Edits to an antibody Fv against mouse Norrin

Target, Norrin from Mus musculus: KTDSSFLMDSQRCMRHHYVDSISHPLYKCSSKMVLLARCEGHCSQASRSEPLVSFSTVLKQPFRSSCHCCRPQTSKLKALRLRCSGGMRLTATYRYILSCHCEECSS

Starting Fv, with heavy (HC) and light (LC) chains each numbered sequentially: VH: EVQLVQSGAEVKKPGSSVKVSCKASGYTFTKYKIHWVRQAPGQGLEWIGEIIPIVGVAKYNQKFKDRATLTVDKSTSTAYMELSSLRSEDTAVYYCAREDLDDDDDLFDVWGQGTLVTVSS VL: DIQMTQSPSSVSASVGDRVTITCKASQSVYPFLAWYQQKPGKSPKLLIYKEKGLQSGVPSRFSDSGSGTDFTLTISSLQPEDFATYFCQQLYDKPITFGGGTKVEIK

Here is the predicted structure of the unmutated complex.
């Protein structure tokens, strides 16, 4: 583990709030200013590729790779309701991120 | 006990600025939007704008966007509305009001007591 | 901006009277309209929002109706505590706009 005491806390994997204006792609709706959260920042072993040593006559996999991604750990389901022409109300659902962590990248 | 307590009445000259404070207590300040609304004497209400305290992002009524500035201080749970280039028609009672971010309905469940701003020479 | 035209500007009425207040929007806002009561020297109090009905603690003598651009607040039997100014608020689009108010006075 390298000494990284000079790195700012904002560089590590954590939750950050932001605002987006949400509107429906097809219907004429009033947009809404919505508070959202995202996960971003560094994970200590974000990406690593190492040679594989093989005694096989064919080296099928020359490298082993691992990566760690800053991903949501906990979240809750929230709904956003847009007000649209003709008195219609459309509901969008999304996951509101509560916490973030580093995990192996899937796929 | 949920409260929004605003700063006291102000008398201002035309061309000057006013900054009204709105101190929140009794609830989690960052879970609510703060709206600002004014009411001229004997008149209806007029929406100035809104702000989301956790990020400090504001949206303004176009009528006011060149003169109004909404800010927050999260450490003191206080919202501020500053109106510049004051004119006599800016004489009004200014209210702060909160809206629950989770309800997302533009309904104001708690209002401040109001701040009278008088603009006269 | 959506203009809200409220009428009448004032009503003189007696305790027990039925009082009707109207708001007309410059475009359809149904059902996104709310009604507020404001007593002298006090901040407005939400009475009714069409989509949610009567607010907690609001007497059942208050009701609303409306369609498209035309909305009505009705007080079925006026009580002494109901002498106040009433405003409509459209919630369909920003900027949020209000009616000019109707003052309900003792006859």
């Amino acid at each position: 583990k390298t000494d990284s005491s000079f790195l700012m806390d904002s560089q590590r994997c954590m939750r950050h709030h932001y605002v987006d204006s949400i509107s429906h792609p097809l219907y004429k709706c009033s947009s809404k200013m919505v508070l959202l959260a995202r996960c971003e920042g560094h994970c200590s072993q974000a990406s690593r590729s190492e040679p594989l040593v093989s005694f096989s006559t064919v080296l099928k996999q020359p490298f082993r790779s691992s990566c760690h991604c800053c991903r949501p750990q906990t979240s809750k389901l929230k709904a956003l309701r847009l007000r649209c022409s003709g008195g219609m109300r459309l509901t969008a659902t999304y996951r509101y991120i509560l916490s973030c962590h580093c995990e192996e990248c899937s796929s | 006990e949920v409260q929004l307590v605003q700063s006291g009445a102000e008398v201002k000259k035309p061309g000057s600025s006013v900054k009204v404070s709105c101190k929140a207590s009794g609830y989690t300040f960052t879970k609510y939007k703060i709206h600002w609304v004014r009411q001229a004497p004997g008149q209806g209400l007029e929406w100035i704008g809104e702000i989301i305290p956790i990020v400090g992002v504001a949206k303004y009524n176009q009528k006011f966007k060149d003169r109004a500035t909404l800010t927050v201080d999260k450490s003191t749970s206080t919202a501020y509305m500053e109106l510049s280039s004051l004119r006599s028609e800016d004489t009004a009672v200014y209210y702060c009001a909160r809206e629950d971010l989770d309800d997302d309905d533009d309904l104001f469940d708690v209002w401040g007591q109001g701040t009278l701003v008088t603009v006269s020479s | 901006d959506i203009q809200m035209t409220q009428s009448p500007s004032s009503v003189s009425a007696s305790v027990g009277d039925r009082v009707t207040i109207t708001c007309k929007a410059s475009q359809s806002v149904y059902p996104f309209l709310a009604w507020y009561q404001q007593k002298p020297g006090k901040s407005p109090k939400l009475l009714i929002y069409k989509e949610k009905g009567l607010q907690s603690g609001v007497p059942s003598r208050f009701s609303d109706s409306g369609s498209g651009t035309d909305f009505t607040l009705t007080i079925s039997s006026l009580q002494p505590e109901d002498f106040a100014t009433y405003f409509c608020q459209q919630l369909y689009d920003k900027p949020i706009t209000f009616g000019g108010g109707t003052k309900v006075e003792i006859k």

All structures and binding outcomes here come from prediction, not measurement.

(1) HC I54L moves predicted binding slightly upward from the starting design. In CDR-H2, leucine rests against Norrin His17 and Leu35, just as isoleucine does. The unchanged contacts do not explain the gain, although branching farther from the backbone may fit this strand surface better. The mutant becomes the parent, the design on which further edits are made.

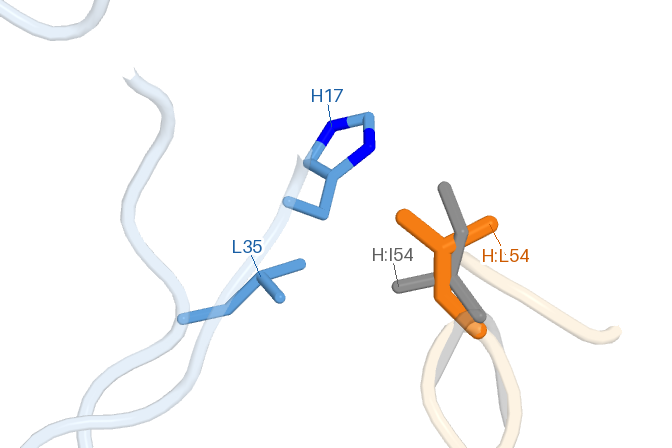
HC I54L beside Norrin His17 and Leu35, with the old side chain gray, the new one orange and target residues blue. Only one of the repeated predictions is pictured each time, with dashes for its possible hydrogen bonds; a bond that most other predictions lack is treated as absent in the text.

(2) Here HC I52V/LC Y92F keeps modelled binding about steady. The shorter HC Val52 in CDR-H2 still touches Norrin Val19 but no longer reaches Met33. In CDR-L3, LC Phe92 retains the packing against Norrin Arg83, Cys84 and Ser85 but, lacking a hydroxyl, loses the hydrogen bonds to the Lys28 and Ser85 backbones. New bonds from HC Lys33 and HC Asp104 to the target backbone may compensate. The parent is retained.

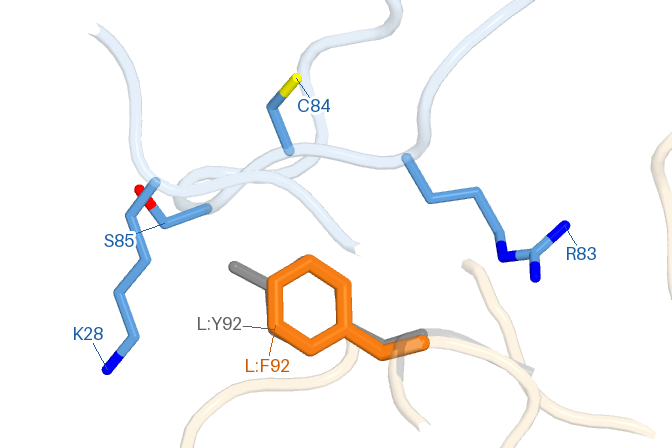
LC Y92F with Norrin Lys28, Arg83, Cys84 and Ser85.

(3) For HC I52W/L54I, the likely result is no change in binding. HC Trp52 covers Norrin Leu35 as well as the Val19 and Met33 that isoleucine reaches, while HC Glu50 loses contact with Met33. The restored HC Ile54 still meets Norrin His17 and Leu35. The larger ring may add little, or it may offset the cost of giving up leucine. Neither edit is kept.

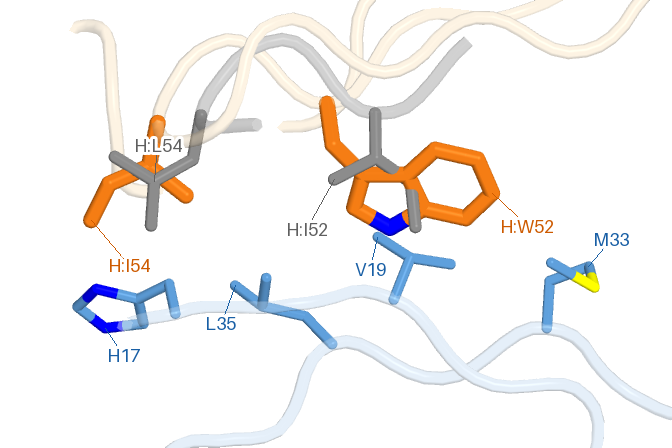
HC I52W/L54I with Norrin His17, Val19, Met33 and Leu35.

(4) Applied alone, LC Y92F is predicted to be neutral for binding. The hydroxyl's bonds to the Norrin Lys28 and Ser85 backbones again disappear, while the ring stays against Arg83, Cys84 and Ser85 and the residue's backbone still bonds to Norrin Ser30. Elsewhere, HC Lys59 gains a hydrogen bond to Norrin Ser21. The hydroxyl appears dispensable, and the parent is unchanged.

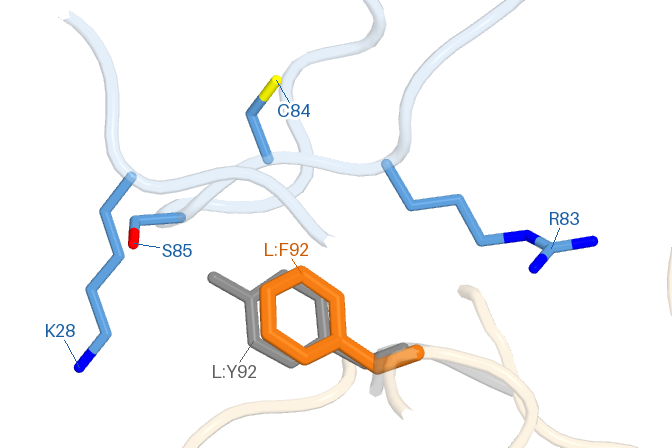
LC Y92F beside Norrin Lys28 and Arg83 through Ser85.

(5) With LC F32Y/Y92H in place, the Fv is expected to bind about as before. In CDR-L1, LC Tyr32 keeps phenylalanine's contacts with Norrin Arg83, Gly87 and Arg89 and adds hydrogen bonds to the Gly87 and Met88 backbones. LC His92 gives up tyrosine's packing against Norrin Arg83 and its bonds to Lys28 and Ser85. Gains and losses may cancel, or both may be small. Neither edit is carried forward.

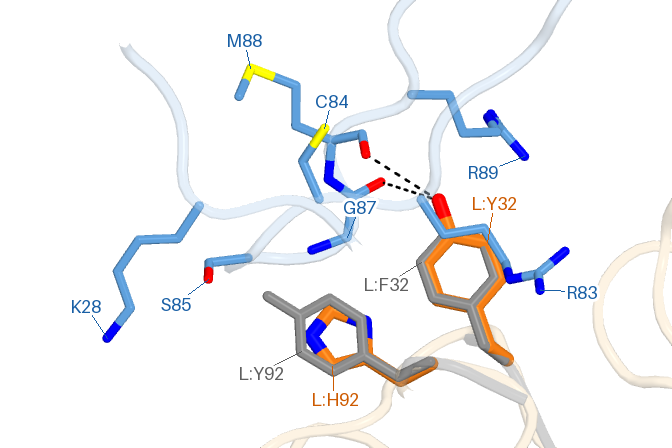
LC F32Y/Y92H with Norrin Lys28, Arg83 through Ser85, and Gly87 through Arg89.

(6) The predicted affinity of HC E50W/LC F32V sinks below the parent's. In the parent, HC Glu50 of CDR-H2 lies against Norrin Met33, and LC Phe32 spans Norrin Arg83, Gly87 and Arg89. The mutant cannot be placed reliably on the target, so its contacts are unknown. Tryptophan may crowd the first site, or valine may be too small for the second. Both edits are dropped.

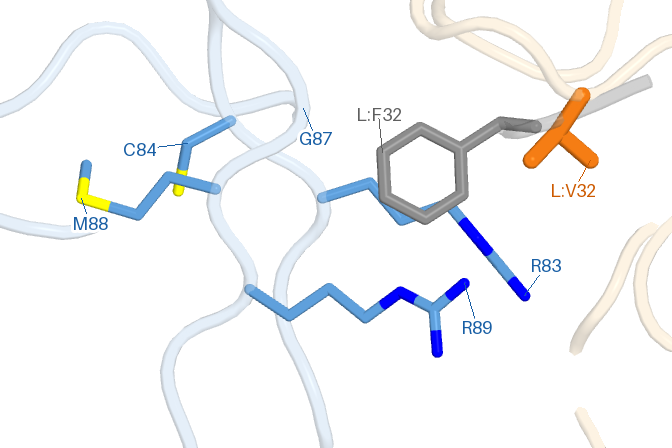
LC F32V with Norrin Arg83, Cys84, Gly87, Met88 and Arg89.

(7) HC A58Y/D102E with LC Y30Q shifts computed binding downward. In CDR-H3, the longer HC Glu102 keeps the salt bridge to Norrin Lys78 and adds one to Lys76. HC Tyr58 loses alanine's glancing contact with Norrin Met33, and LC position 30 only grazes Norrin Gly87 before and after. Meanwhile, LC Lys50 approaches the like-charged Norrin Arg89, and some packing against Val19 and Arg83 is lost. These changes may outweigh the added bridge, but no single edit can be blamed. The parent stands.

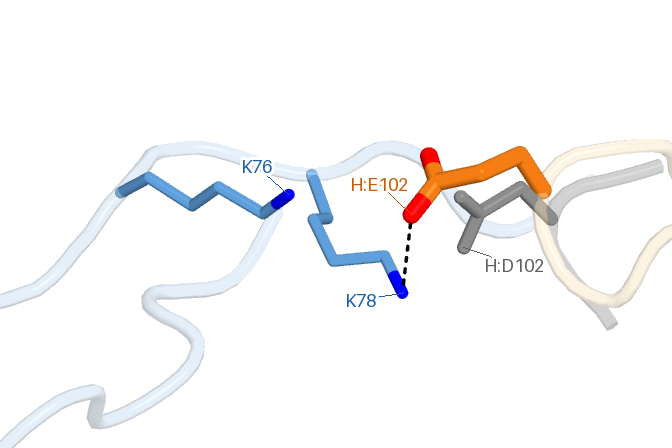
HC D102E with Norrin Lys76 and Lys78.

(8) Here HC I52V with LC F32W/Y92F raises predicted binding. LC Trp32 keeps the packing against Norrin Arg83, Gly87 and Arg89 and adds a hydrogen bond to the Cys84 backbone. LC Phe92 now lies against Norrin Lys28, Cys84 and Ser85, HC Val52 touches only Norrin Val19, and HC Asp105 gains a salt bridge to Norrin Arg89. The other two edits are neutral together in mutant 2, which points to tryptophan as the source of the gain in this background. Its broad ring plausibly suits the arginines while its NH supplies a donor. This mutant becomes the parent.

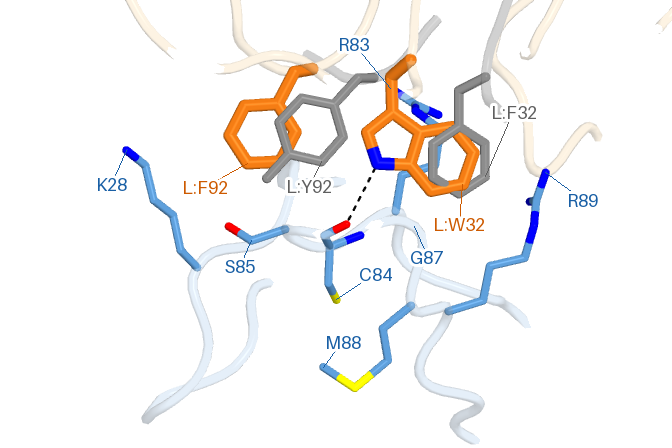
LC F32W/Y92F with Norrin Lys28, Arg83 through Ser85, and Gly87 through Arg89.

(9) For the reversion HC L54I, the prediction is worse binding. Either side chain contacts Norrin His17 and Leu35, but HC Leu101 loses its contact with Leu35, while HC Lys33 and HC Val52 gain contacts with Norrin Met33. These shifts offer no clear explanation. Together with mutant 1, the result suggests a preference for leucine's shape, and HC Leu54 stays.

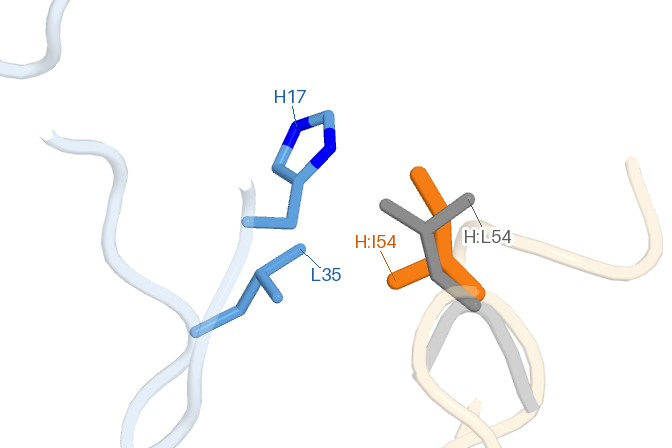
HC L54I with Norrin His17 and Leu35.

(10) Applied to the parent, HC A58S/LC W32Y is predicted to be detrimental to binding. HC position 58 makes no lasting target contact as either residue. LC Tyr32 bonds to the Norrin Cys84 and Met88 backbones and touches Arg83 and Gly87, but loses Arg89. Tyrosine thus manages either the Arg89 packing, as in mutant 5, or the Cys84 bond, whereas tryptophan makes both. That may explain the decline, though the serine could contribute. Neither edit is kept.

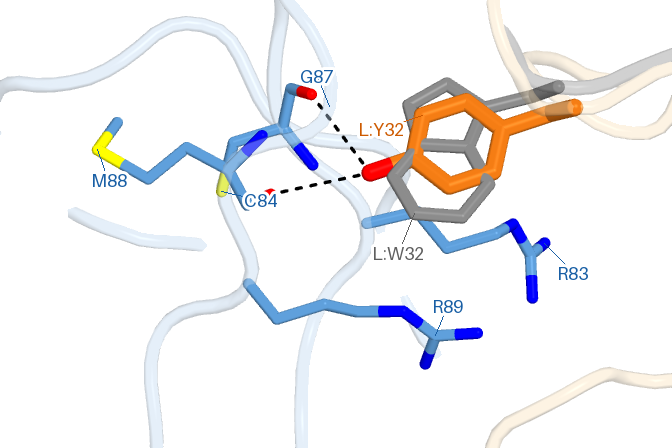
LC W32Y with Norrin Arg83, Cys84, Gly87, Met88 and Arg89.

(11) With HC L54S/V57L in place, the Fv is expected to bind far more loosely. The parent sets HC Leu54 against Norrin His17 and Leu35, and HC Val57 against Norrin Val19. No dependable model of the mutant complex emerges. A small, polar serine would plausibly leave the hydrophobic patch uncovered, but its effect cannot be separated from that of HC Leu57. The parent is retained.

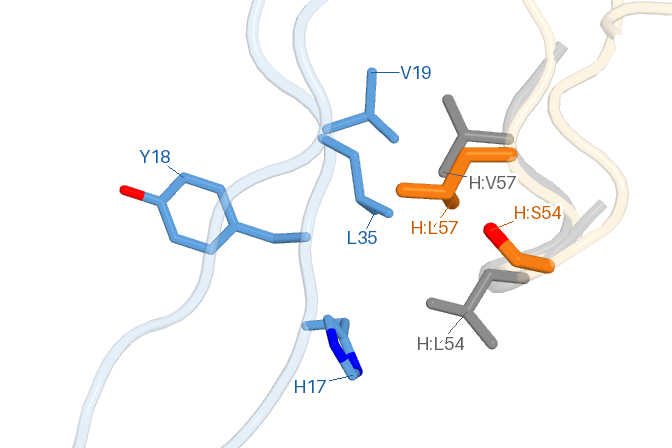
HC L54S/V57L with Norrin His17, Tyr18, Val19 and Leu35.

(12) The computed affinity of HC E99K/LC L54P rises slightly above the parent's. HC Glu99 in CDR-H3 only brushes Norrin Lys32, and the lysine replacing it has no stable target partner. LC position 54, in CDR-L2, has none before or after. Elsewhere, HC Lys33 gains packing and a hydrogen bond with Norrin Met33, and HC Val55 regains Norrin Leu35, while HC Asp106 loses a salt bridge to Norrin Lys32. The benefit appears indirect and cannot be assigned to either edit. Both pass into the new parent.

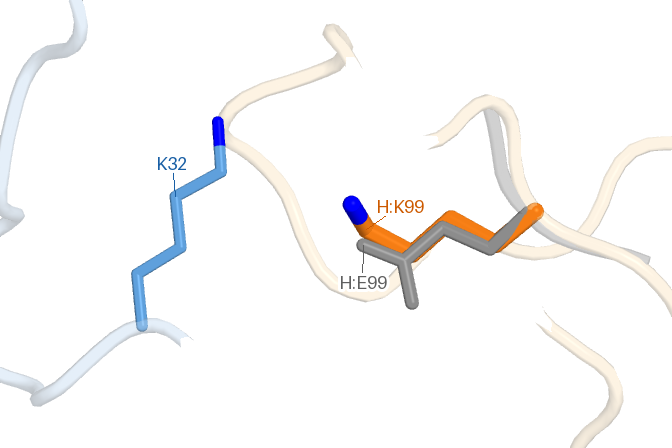
HC E99K with Norrin Lys32.

(13) HC V57F moves predicted binding in neither direction. The ring keeps valine's contact with Norrin Val19 and extends to Met33. However, HC Lys33 loses its hold on that methionine, and HC Val55 leaves Norrin Leu35. Added bulk in this part of CDR-H2 seems to trade one contact for another, and the edit is not kept.

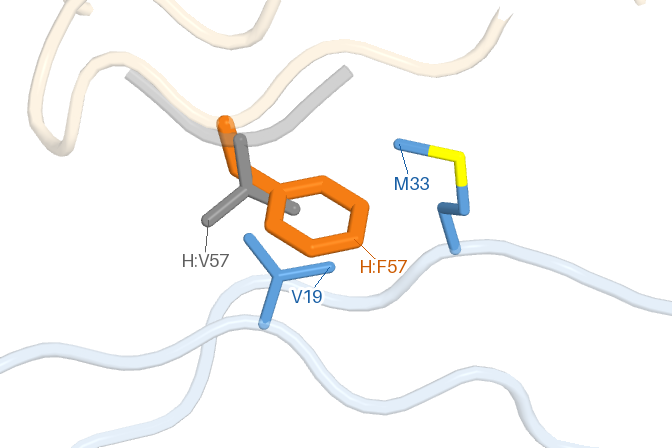
HC V57F with Norrin Val19 and Met33.

(14) Here HC K33D/E50F with LC K94L lowers modelled binding. In CDR-H1, the short HC Asp33 loses both lysine's packing against Norrin Met33 and its hydrogen bond to that residue's backbone. HC Phe50 touches the methionine as glutamate does, and LC position 94 remains without a steady partner. The salt bridge from HC Asp105 to Norrin Arg83 also goes, along with CDR-H2 contacts to Norrin His17 and Val19. Losing the lysine is a plausible cause, but it is not isolated. The parent stands.

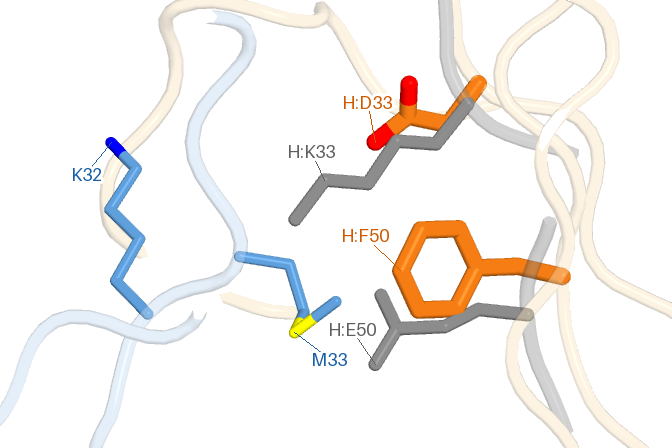
HC K33D/E50F with Norrin Lys32 and Met33.

(15) For HC L54I/L107P with LC I96T, the expected result is far worse binding. HC Ile54 still meets Norrin His17 and Leu35, and neither HC position 107 nor LC position 96 engages the target before or after. HC Val57 leaves Norrin Val19, and HC Lys99 comes close to the positive Norrin Arg83. The reversion is already unfavorable in mutant 9, and proline and threonine may add to the cost by disturbing the shapes of CDR-H3 and CDR-L3. All three edits are dropped.

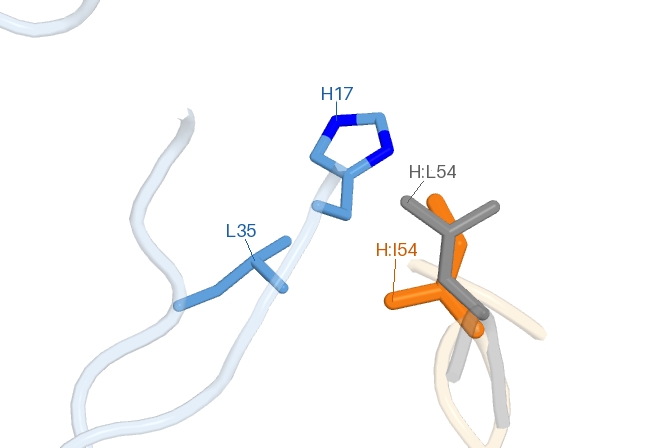
HC L54I beside Norrin His17 and Leu35.

(16) Applied to the parent, HC K33F/V52Y is predicted to weaken binding. HC Phe33 still lies against Norrin Met33 but cannot make lysine's hydrogen bond. HC Tyr52 contacts Norrin Leu35 instead of Val19, while HC Leu54 loses both its partners and HC Val55 loses Norrin His17. The two rings may displace CDR-H2 from its patch, although bulk alone is a doubtful explanation, since mutant 3 tolerates HC Trp52. Neither edit is carried forward.

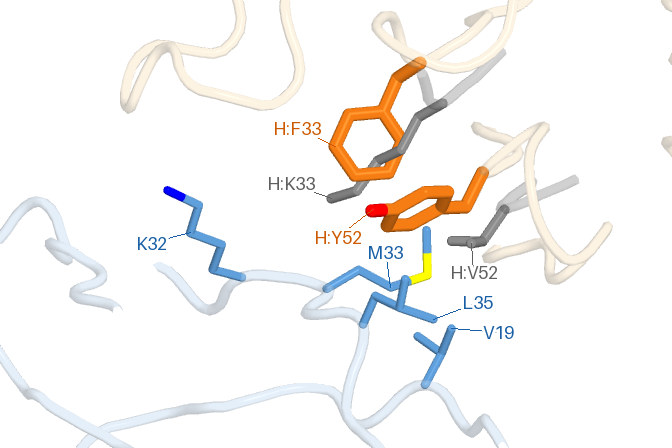
HC K33F/V52Y with Norrin Val19, Lys32, Met33 and Leu35.

(17) The predicted affinity of LC W32D sinks far below the parent's. Aspartate forms salt bridges with Norrin Arg83 and Arg89 and still presses against Arg83, but gives up the Gly87 and Arg89 packing and the Cys84 backbone bond. HC Lys33 and HC Lys59 also lose Norrin Met33. Even beside two arginines, a broad ring appears to be worth more than an opposite charge, perhaps because a carboxylate covers little surface and is costly to strip of water. The parent is retained.

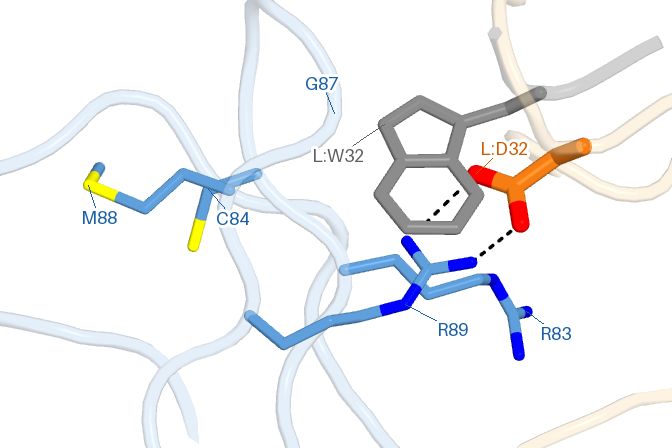
LC W32D with Norrin Arg83, Cys84, Gly87, Met88 and Arg89.

The best design overall is mutant 12, which carries HC I52V/I54L/E99K and LC F32W/L54P/Y92F. It is predicted to bind far better than the starting design, with moderate confidence in the modelled interface.

Final sequence: VH: EVQLVQSGAEVKKPGSSVKVSCKASGYTFTKYKIHWVRQAPGQGLEWIGEIVPLVGVAKYNQKFKDRATLTVDKSTSTAYMELSSLRSEDTAVYYCARKDLDDDDDLFDVWGQGTLVTVSS VL: DIQMTQSPSSVSASVGDRVTITCKASQSVYPWLAWYQQKPGKSPKLLIYKEKGPQSGVPSRFSDSGSGTDFTLTISSLQPEDFATYFCQQLFDKPITFGGGTKVEIK

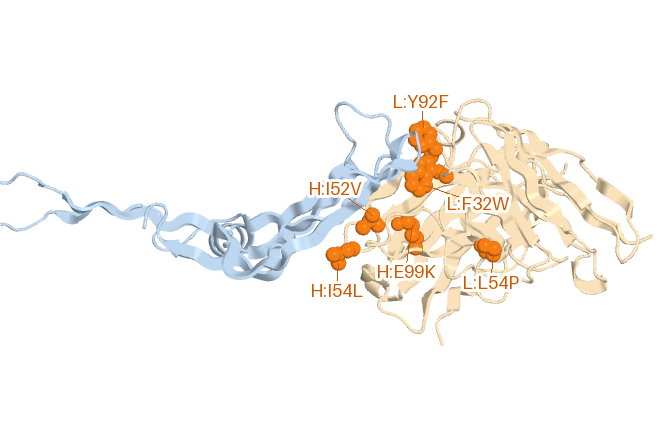
The final complex, with Norrin pale blue, the Fv pale orange and side chains that differ from the start as orange spheres.

The predictions favor a binder that covers two patches on Norrin and pairs with its basic residues. At the patch from Norrin Arg83 to Arg89, the clearest preference is for LC Trp32, a large ring that also bonds to the target backbone. An aromatic residue at LC position 92 packs alongside and does not appear to need a hydroxyl.

At the patch formed by Norrin His17, Val19, Met33 and Leu35, the favored design uses aliphatic side chains: leucine in preference to isoleucine at HC position 54, with valines at HC positions 52, 55 and 57. HC Lys33 adds a bond to the Norrin Met33 backbone. The CDR-H3 aspartates, HC Asp102 through Asp106, meet Norrin Lys32, Lys78, Arg81, Arg83 and Arg89, although no mutant tests removing their charge.

The predictions argue most directly against aspartate at LC position 32 and a return to isoleucine at HC position 54. Combinations that put serine at HC position 54 or proline at HC position 107, or that replace HC Lys33 or HC Glu50, also fare poorly, though individual blame is uncertain. Larger rings in CDR-H2 bring no predicted gain in the mutants examined, and extra salt bridges are not favored when packing is lost along the way.